Designing a minibinder against an AraC family regulator

The target is an AraC family transcriptional regulator from Prevotellaceae, or possibly one domain of it. Its binding site spans helices and loops, mixing acidic side chains with small hydrophobic and aromatic ones.

Target sequence: MDLAYTSEELADSEQSSANRDVSAYSRPTSLSAERCEEIGRLLDEWCSEQGYKDSAVNMLSLSYTLHVSKNELTRYFDQCLGSTFRVWLSDIRFNAAKEMMKNFPDYSNDVISAECGFSARTQLYRIFKTKLGCTPTAWREGQM

The starting binder has 64 residues and meets the site with two helices and the loop between them.

Starting sequence: SKEEILKILAKILIKLEAIMEEIREKARENGGHLSKSDSNLLVAAAKNFYRLRRIYKFIKRALQ

Backbone model:
Amino acid sequence: MDLAYTSEELADSEQSSANRDVSAYSRPTSLSAERCEEIGRLLDEWCSEQGYKDSAVNMLSLSYTLHVSKNELTRYFDQCLGSTFRVWLSDIRFNAAKEMMKNFPDYSNDVISAECGFSARTQLYRIFKTKLGCTPTAWREGQM
Amino acid sequence: SKEEILKILAKILIKLEAIMEEIREKARENGGHLSKSDSNLLVAAAKNFYRLRRIYKFIKRALQ
């Protein structure tokens, strides 16, 4: 069975599959667009309940929370978002950290980290360096 | 029993949430400023609260 269906060559691979009895859409590991939307809604609801603030959350615990298998969640992040669980979660926590710094300008980086679900202050520093090229402290000072 | 564990967890969660909110309100009244001891308490309470809340929800679902 040919899985010529890749994100970079999507148009070309779909042209080549016209008359074969091969369908990537019927494979049990593929996610339909409808399933992507359903899992996305479950994750949005989980975020609205501030689930990301639990620093110990992982794929297994999230799988139980959403009633979505760990394998299917992995496929969701890969196929529907083109990302990973950890990158996705870090982005959510990063945005929460920026908002909290605006609302509580004198909160220490330790408080921001714990309240936003980072397991350590170093994770907060790493995401600020990655996203903005500066420390959380430097970013906060630039917002004054 | 699972029901007894849920009762204990609920009491702990209520106390942790009350501690956290009291500290947050003090900060709002003082322009976001916290003493070192209040900062340390908020950090500890937050780490425990969200982890225990997930465990509580997991056990509660297992009873349904």
């Amino acid at each position: 069975m040919d899985l010529a269906y890749t994100s970079e060559e999507l148009a070309d691979s779909e042209q080549s599959s016209a008359n074969r009895d091969v369908s990537a859409y019927s494979r049990p590991t593929s996610l339909s667009a409808e399933r992507c939307e359903e899992i996305g809604r479950l994750l949005d609801e989980w975020c609205s309940e501030q689930g990301y603030k639990d620093s110990a959350v992982n794929m297994l615990s999230l799988s139980y929370t959403l009633h979505v298998s760990k394998n299917e969640l992995t496929r969701y992040f890969d196929q529907c978002l083109g990302s990973t669980f950890r990158v996705w979660l870090s982005d959510i926590r990063f945005n929460a950290a920026k908002e909290m710094m605006k609302n509580f300008p004198d909160y220490s980086n330790d408080v921001i980290s714990a309240e936003c679900g980072f397991s350590a202050r170093t994770q907060l520093y790493r995401i600020f360096k990655t996203k903005l090229g500066c420390t959380p402290t430097a970013w906060r000072e630039g917002q004054m | 029993s699972k029901e007894e564990i849920l009762k204990i967890l609920a009491k702990i969660l209520i106390k942790l949430e009350a501690i956290m909110e009291e500290i947050r309100e003090k900060a709002r009244e003082n322009g976001g400023h916290l003493s070192k001891s209040d900062s340390n308490l908020l950090v500890a309470a937050a780490k425990n609260f969200y982890r225990l809340r997930r465990i509580y929800k997991f056990i509660k679902r297992a009873l349904q």

All structures and outcomes described here are computed predictions about the interface, and none has been measured.

1. Binder L42, in the second helix, rests against target V111 and E115. What does L42Y do? Computed binding goes up, and this becomes the best design so far. The tyrosine keeps both contacts, reaches target A114 and hydrogen bonds to E115, as binder Y50 now does too. A ring tipped with a hydroxyl probably suits this partly hydrophobic, partly acidic patch.

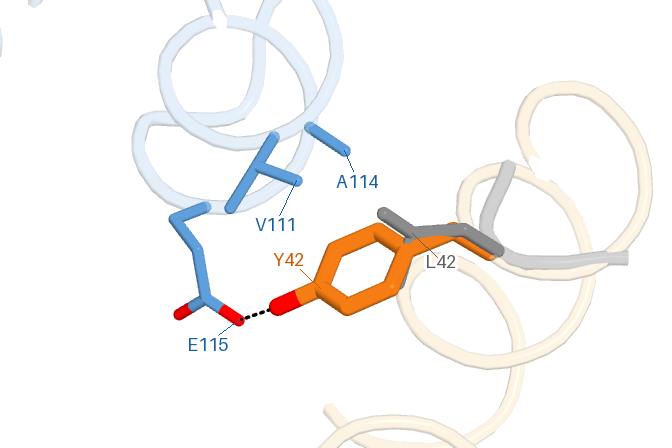
L42Y beside target V111, A114 and E115, with the old side chain gray, the new one orange and target residues blue. Only one of the repeated predictions is pictured each time, with dashes for its possible hydrogen bonds; the text goes by what most predictions agree on, which may be fewer bonds.

2. Further along that helix, R51 grazes target D54, while R54 forms a salt bridge with it. How do R51Q and R54N fare together? The variant is a better predicted binder, and both mutations carry forward. Q51 lies against target D54 and A56, and N54 hydrogen bonds to D54. Shorter polar side chains may fit here more neatly than arginines, though neither mutation can be credited alone.

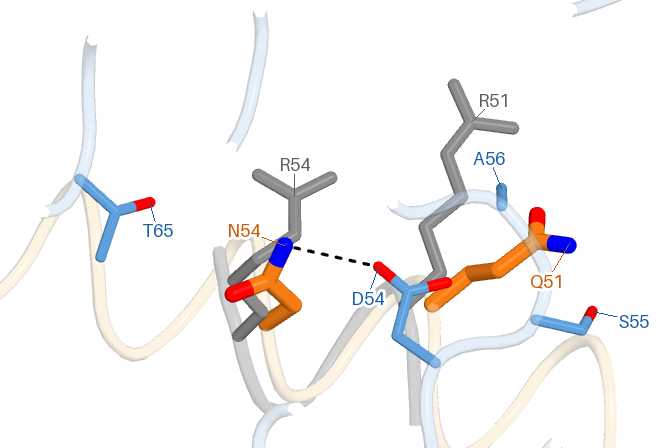
R51Q and R54N with target D54, S55, A56 and T65.

3. Binder Y50 touches target K53 and hydrogen bonds to E115, and binder Q51 meets target D54 and A56. What happens with Y50L and Q51V? Predicted affinity decreases sharply, and the pair is dropped. The binder can no longer be placed reliably. Purely hydrophobic side chains may be a poor match for these charged neighbors.

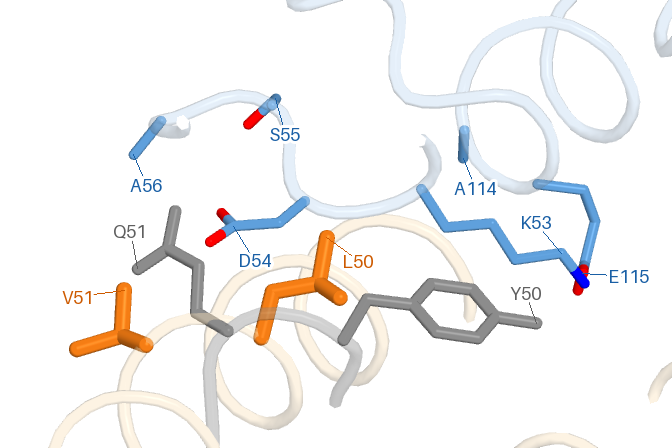
Y50L and Q51V with target K53, D54, A56 and E115.

4. In the binder's first helix, R24 lies against target Y107, hydrogen bonds to it and forms a salt bridge with E115. In the second, F58 contacts target Y64. What follows from R24F with F58S? The variant scores far below the best design so far, and its position on the target is uncertain. Losing the arginine's polar bonds, the aromatic contact at 58, or both could be responsible.

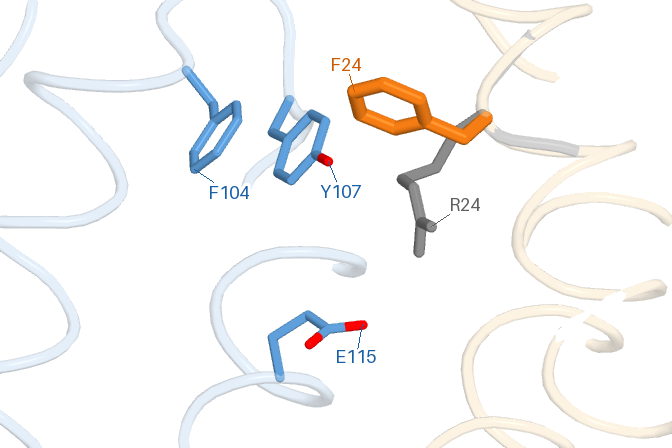
R24F with target F104, Y107 and E115.

5. What about R24Y alone, which offers a ring and a hydroxyl to the arginine's partners, target Y107 and E115? The calculation strongly disfavors it and finds no dependable binding arrangement. Tyrosine can hydrogen bond but cannot form a salt bridge, so the positive charge may matter.

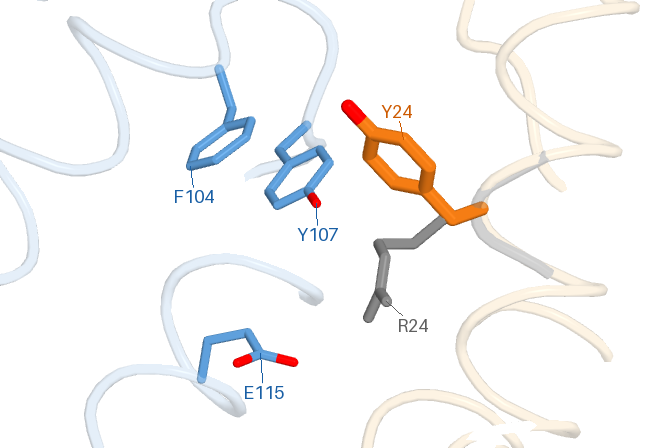
R24Y with target F104, Y107 and E115.

6. Binder Y42 sits against target V111 and hydrogen bonds to E115. How does Y42E compare? Computed binding goes down steeply, with no trustworthy placement. A glutamate would lose the ring's packing and probably repel target E115.

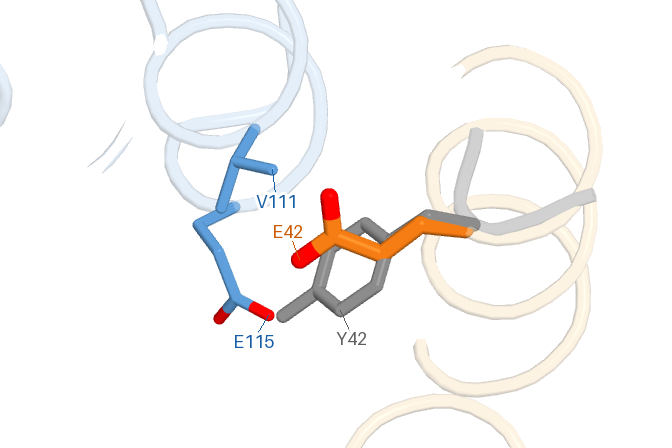
Y42E with target V111 and E115.

7. Binder V43, in the second helix, only brushes target D110 and A114, while Q51 contacts target D54 and A56. Where do V43I and Q51H lead? Predicted affinity increases, making this the best design so far. I43 settles against target D110, and H51 keeps the glutamine's contacts while adding a hydrogen bond to D54. The fuller packing, the new bond or both may contribute.

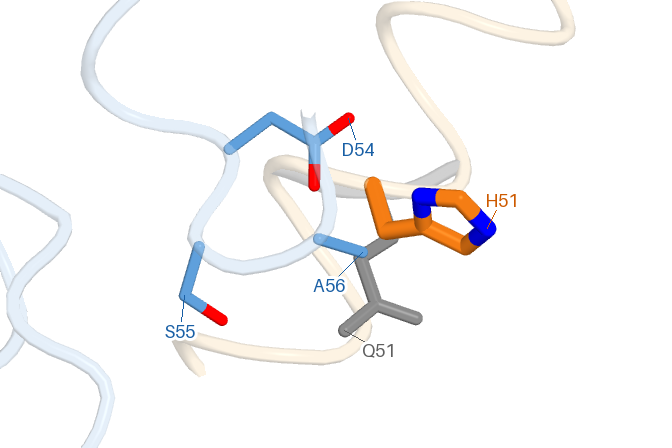
Q51H with target D54, S55 and A56.

8. H33, in the binder's loop, has no consistent partner, whereas Y42 covers target V111, A114 and E115. What comes of H33K with Y42L? This is a poorer predicted binder and is not kept. K33 reaches target D106 and L42 meets target Y107, but the binder shifts. Its R24 loses target Y107 and its S39 loses a hydrogen bond to target D110, which may outweigh the new contacts.

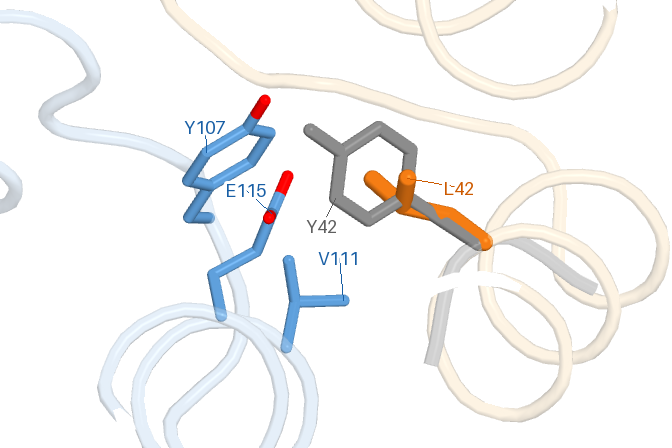
Y42L with target Y107, V111 and E115.

9. Binder S39, in the second helix, hydrogen bonds to target D110. What does S39R do near this acidic partner? Predicted affinity decreases greatly. The binder adopts a different orientation, in which R39 has no lasting target contact. Arginine may be too long for the space, despite its complementary charge.

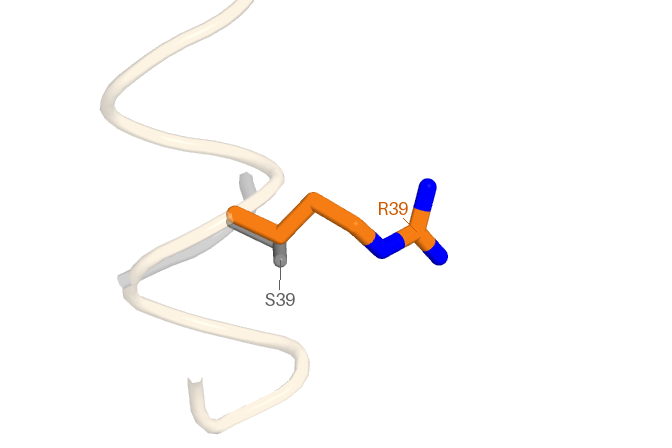
Close-up of the binder mutation S39R.

10. Binder R24 still bonds to target Y107 and E115. How does R24Y fare now that I43 and H51 are present? It scores far below the best design so far and yields no reliable complex. The mutations in the second helix apparently cannot make up for the arginine's bonds.

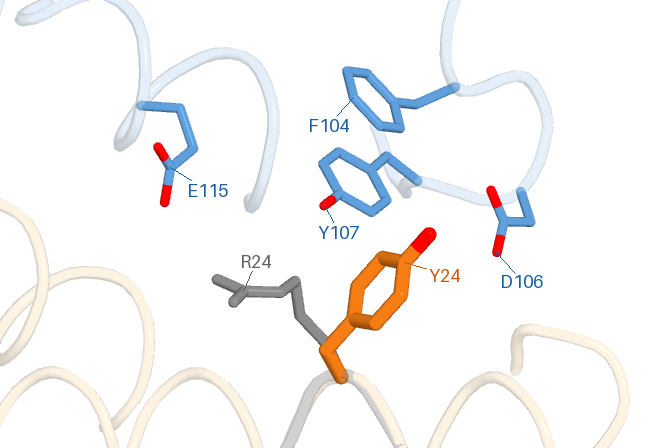
R24Y with target F104, D106, Y107 and E115.

11. Near the end of the binder's second helix, F58 skims target Y64 and R61 forms a salt bridge with target E49. What is the effect of F58I and R61K? Computed binding is about unchanged, and the pair is not adopted. I58 lightly touches target T65, and K61 finds no regular partner. Losing the salt bridge at so little cost suggests that this end contributes modestly.

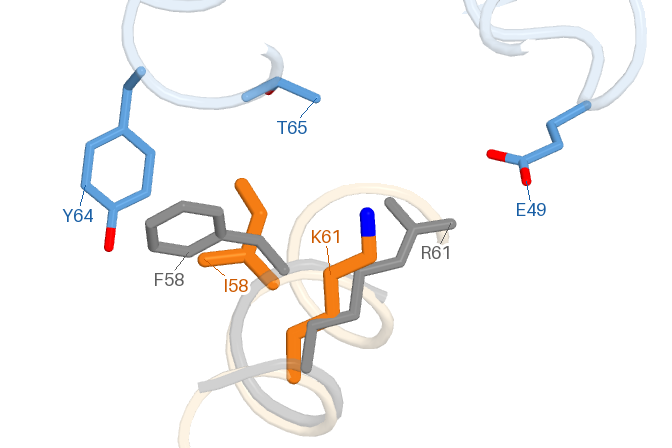
F58I and R61K with target E49, Y64 and T65.

12. What if R24Y is paired with F58I, changing the binder residues that engage target Y107 and E115 and graze Y64? The result is a much poorer predicted binder with no clear placement. R24Y is the likely cause, since it has a similar effect alone.

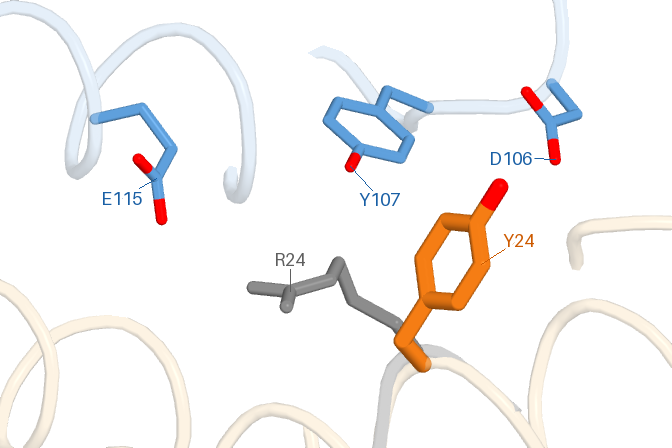
R24Y with target D106, Y107 and E115.

13. Binder Y42 lies across target V111, A114 and E115, hydrogen bonding to the last. What does Y42L do by itself? Computed binding goes down a long way. The leucine touches target Y107, V111 and E115, but the binder shifts, parting its R24 from Y107 and its S39 from target D110. The tyrosine seems to hold the binder where those bonds can form. The milder decline in variant 8 suggests that H33K partly cushions its loss.

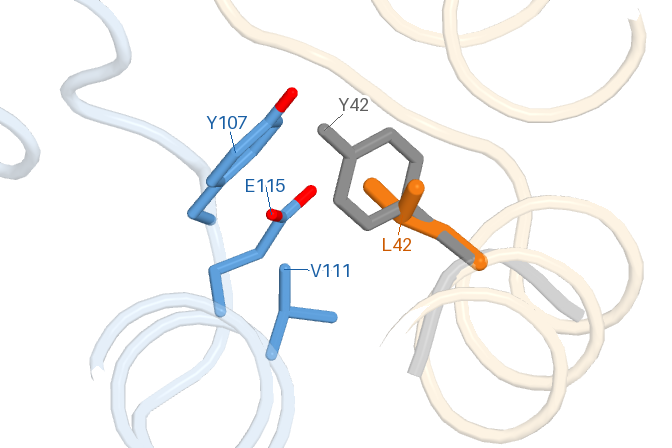
Y42L with target Y107, V111 and E115.

14. How does Y42N compare, putting a small polar side chain where tyrosine meets target V111, A114 and E115? It is heavily disfavored by the calculation. The binder sits differently, and N42 makes no persistent contact. Hydrogen bonding ability seems insufficient without the ring's reach and surface.

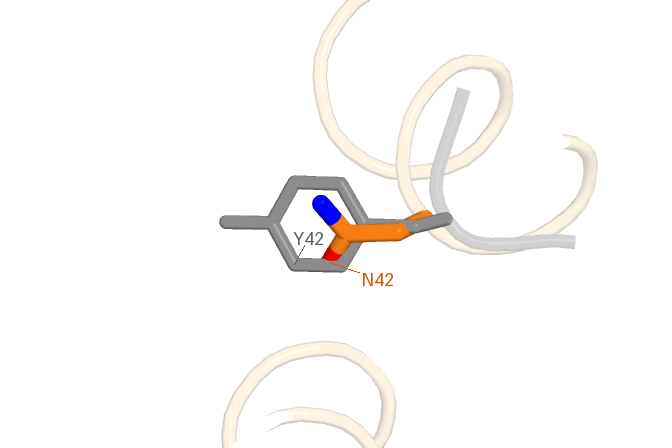
Close-up of the binder mutation Y42N.

15. Binder A46 sits a helical turn from Y42, and both touch target A114. What happens when Y42L comes with A46V? The variant scores far below the best design so far. L42 contacts target E115, while V46 only grazes A114 and E115. The binder shifts, again losing its hydrogen bonds to target Y107 and D110, and its R24 nears the like charge of target K53. Y42L alone could explain the decline, so the valine's effect is unclear.

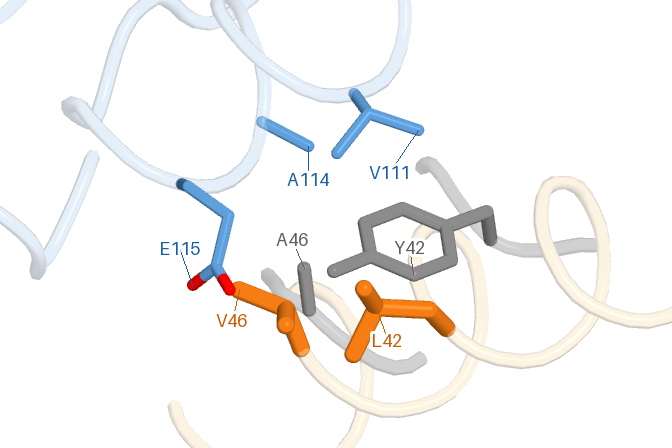
Y42L and A46V with target V111, A114 and E115.

16. L34, in the binder's loop, brushes target S108 and V111, and binder A46 rests on target A114. What do L34I and A46E bring? Predicted affinity decreases by a wide margin. The binder takes a different position, with neither new residue in stable contact. Glutamate may be too large and too acidic beside target A114 and E115, but the two mutations are not tested separately.

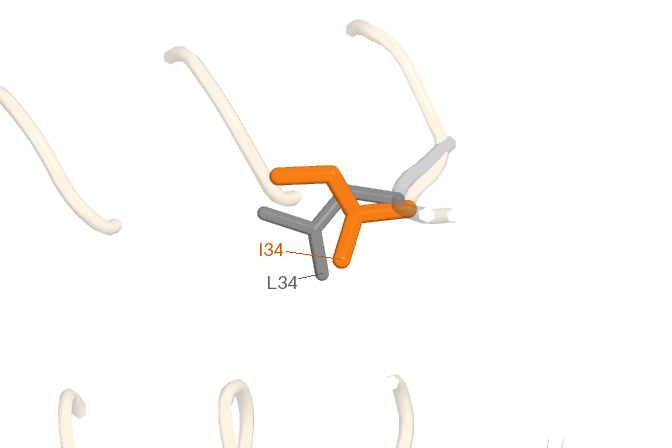
Close-up of the binder mutation L34I.

The best design overall is variant 7, which differs from the start by L42Y, V43I, R51H and R54N. Its computed binding is far above that of the starting design, and its interface is predicted with confidence.

Final sequence: SKEEILKILAKILIKLEAIMEEIREKARENGGHLSKSDSNLYIAAAKNFYHLRNIYKFIKRALQ

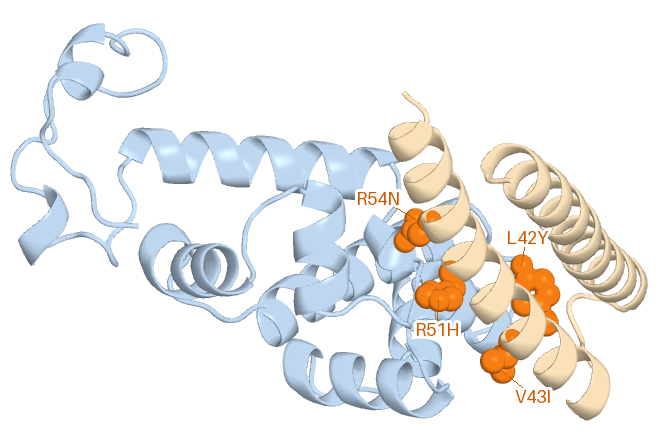
The final complex, with the target pale blue, the binder pale orange and the side chains that differ from the start as orange spheres.

The predictions favor a binder anchored on the target's stretch from Y107 to E115. At binder position 42 they favor tyrosine, which covers target V111 and A114 and hydrogen bonds to E115. At 24 they favor arginine, which links target Y107 and E115. Binder S39 supplies a small hydrogen bonding partner for target D110. Binder Y50 also bonds to target E115, and the small A46 fits against target A114, although these two are changed only alongside other mutations.

Also on the evidence of paired mutations, the calculation favors isoleucine at binder position 43, and compact polar residues, H51 and N54, around target D54. Binder positions 58 and 61 appear more tolerant. The changes to avoid, by these predictions, are aromatic residues at 24, arginine at 39, and leucine, asparagine or glutamate at 42, along with the pairs Y50L with Q51V and L34I with A46E.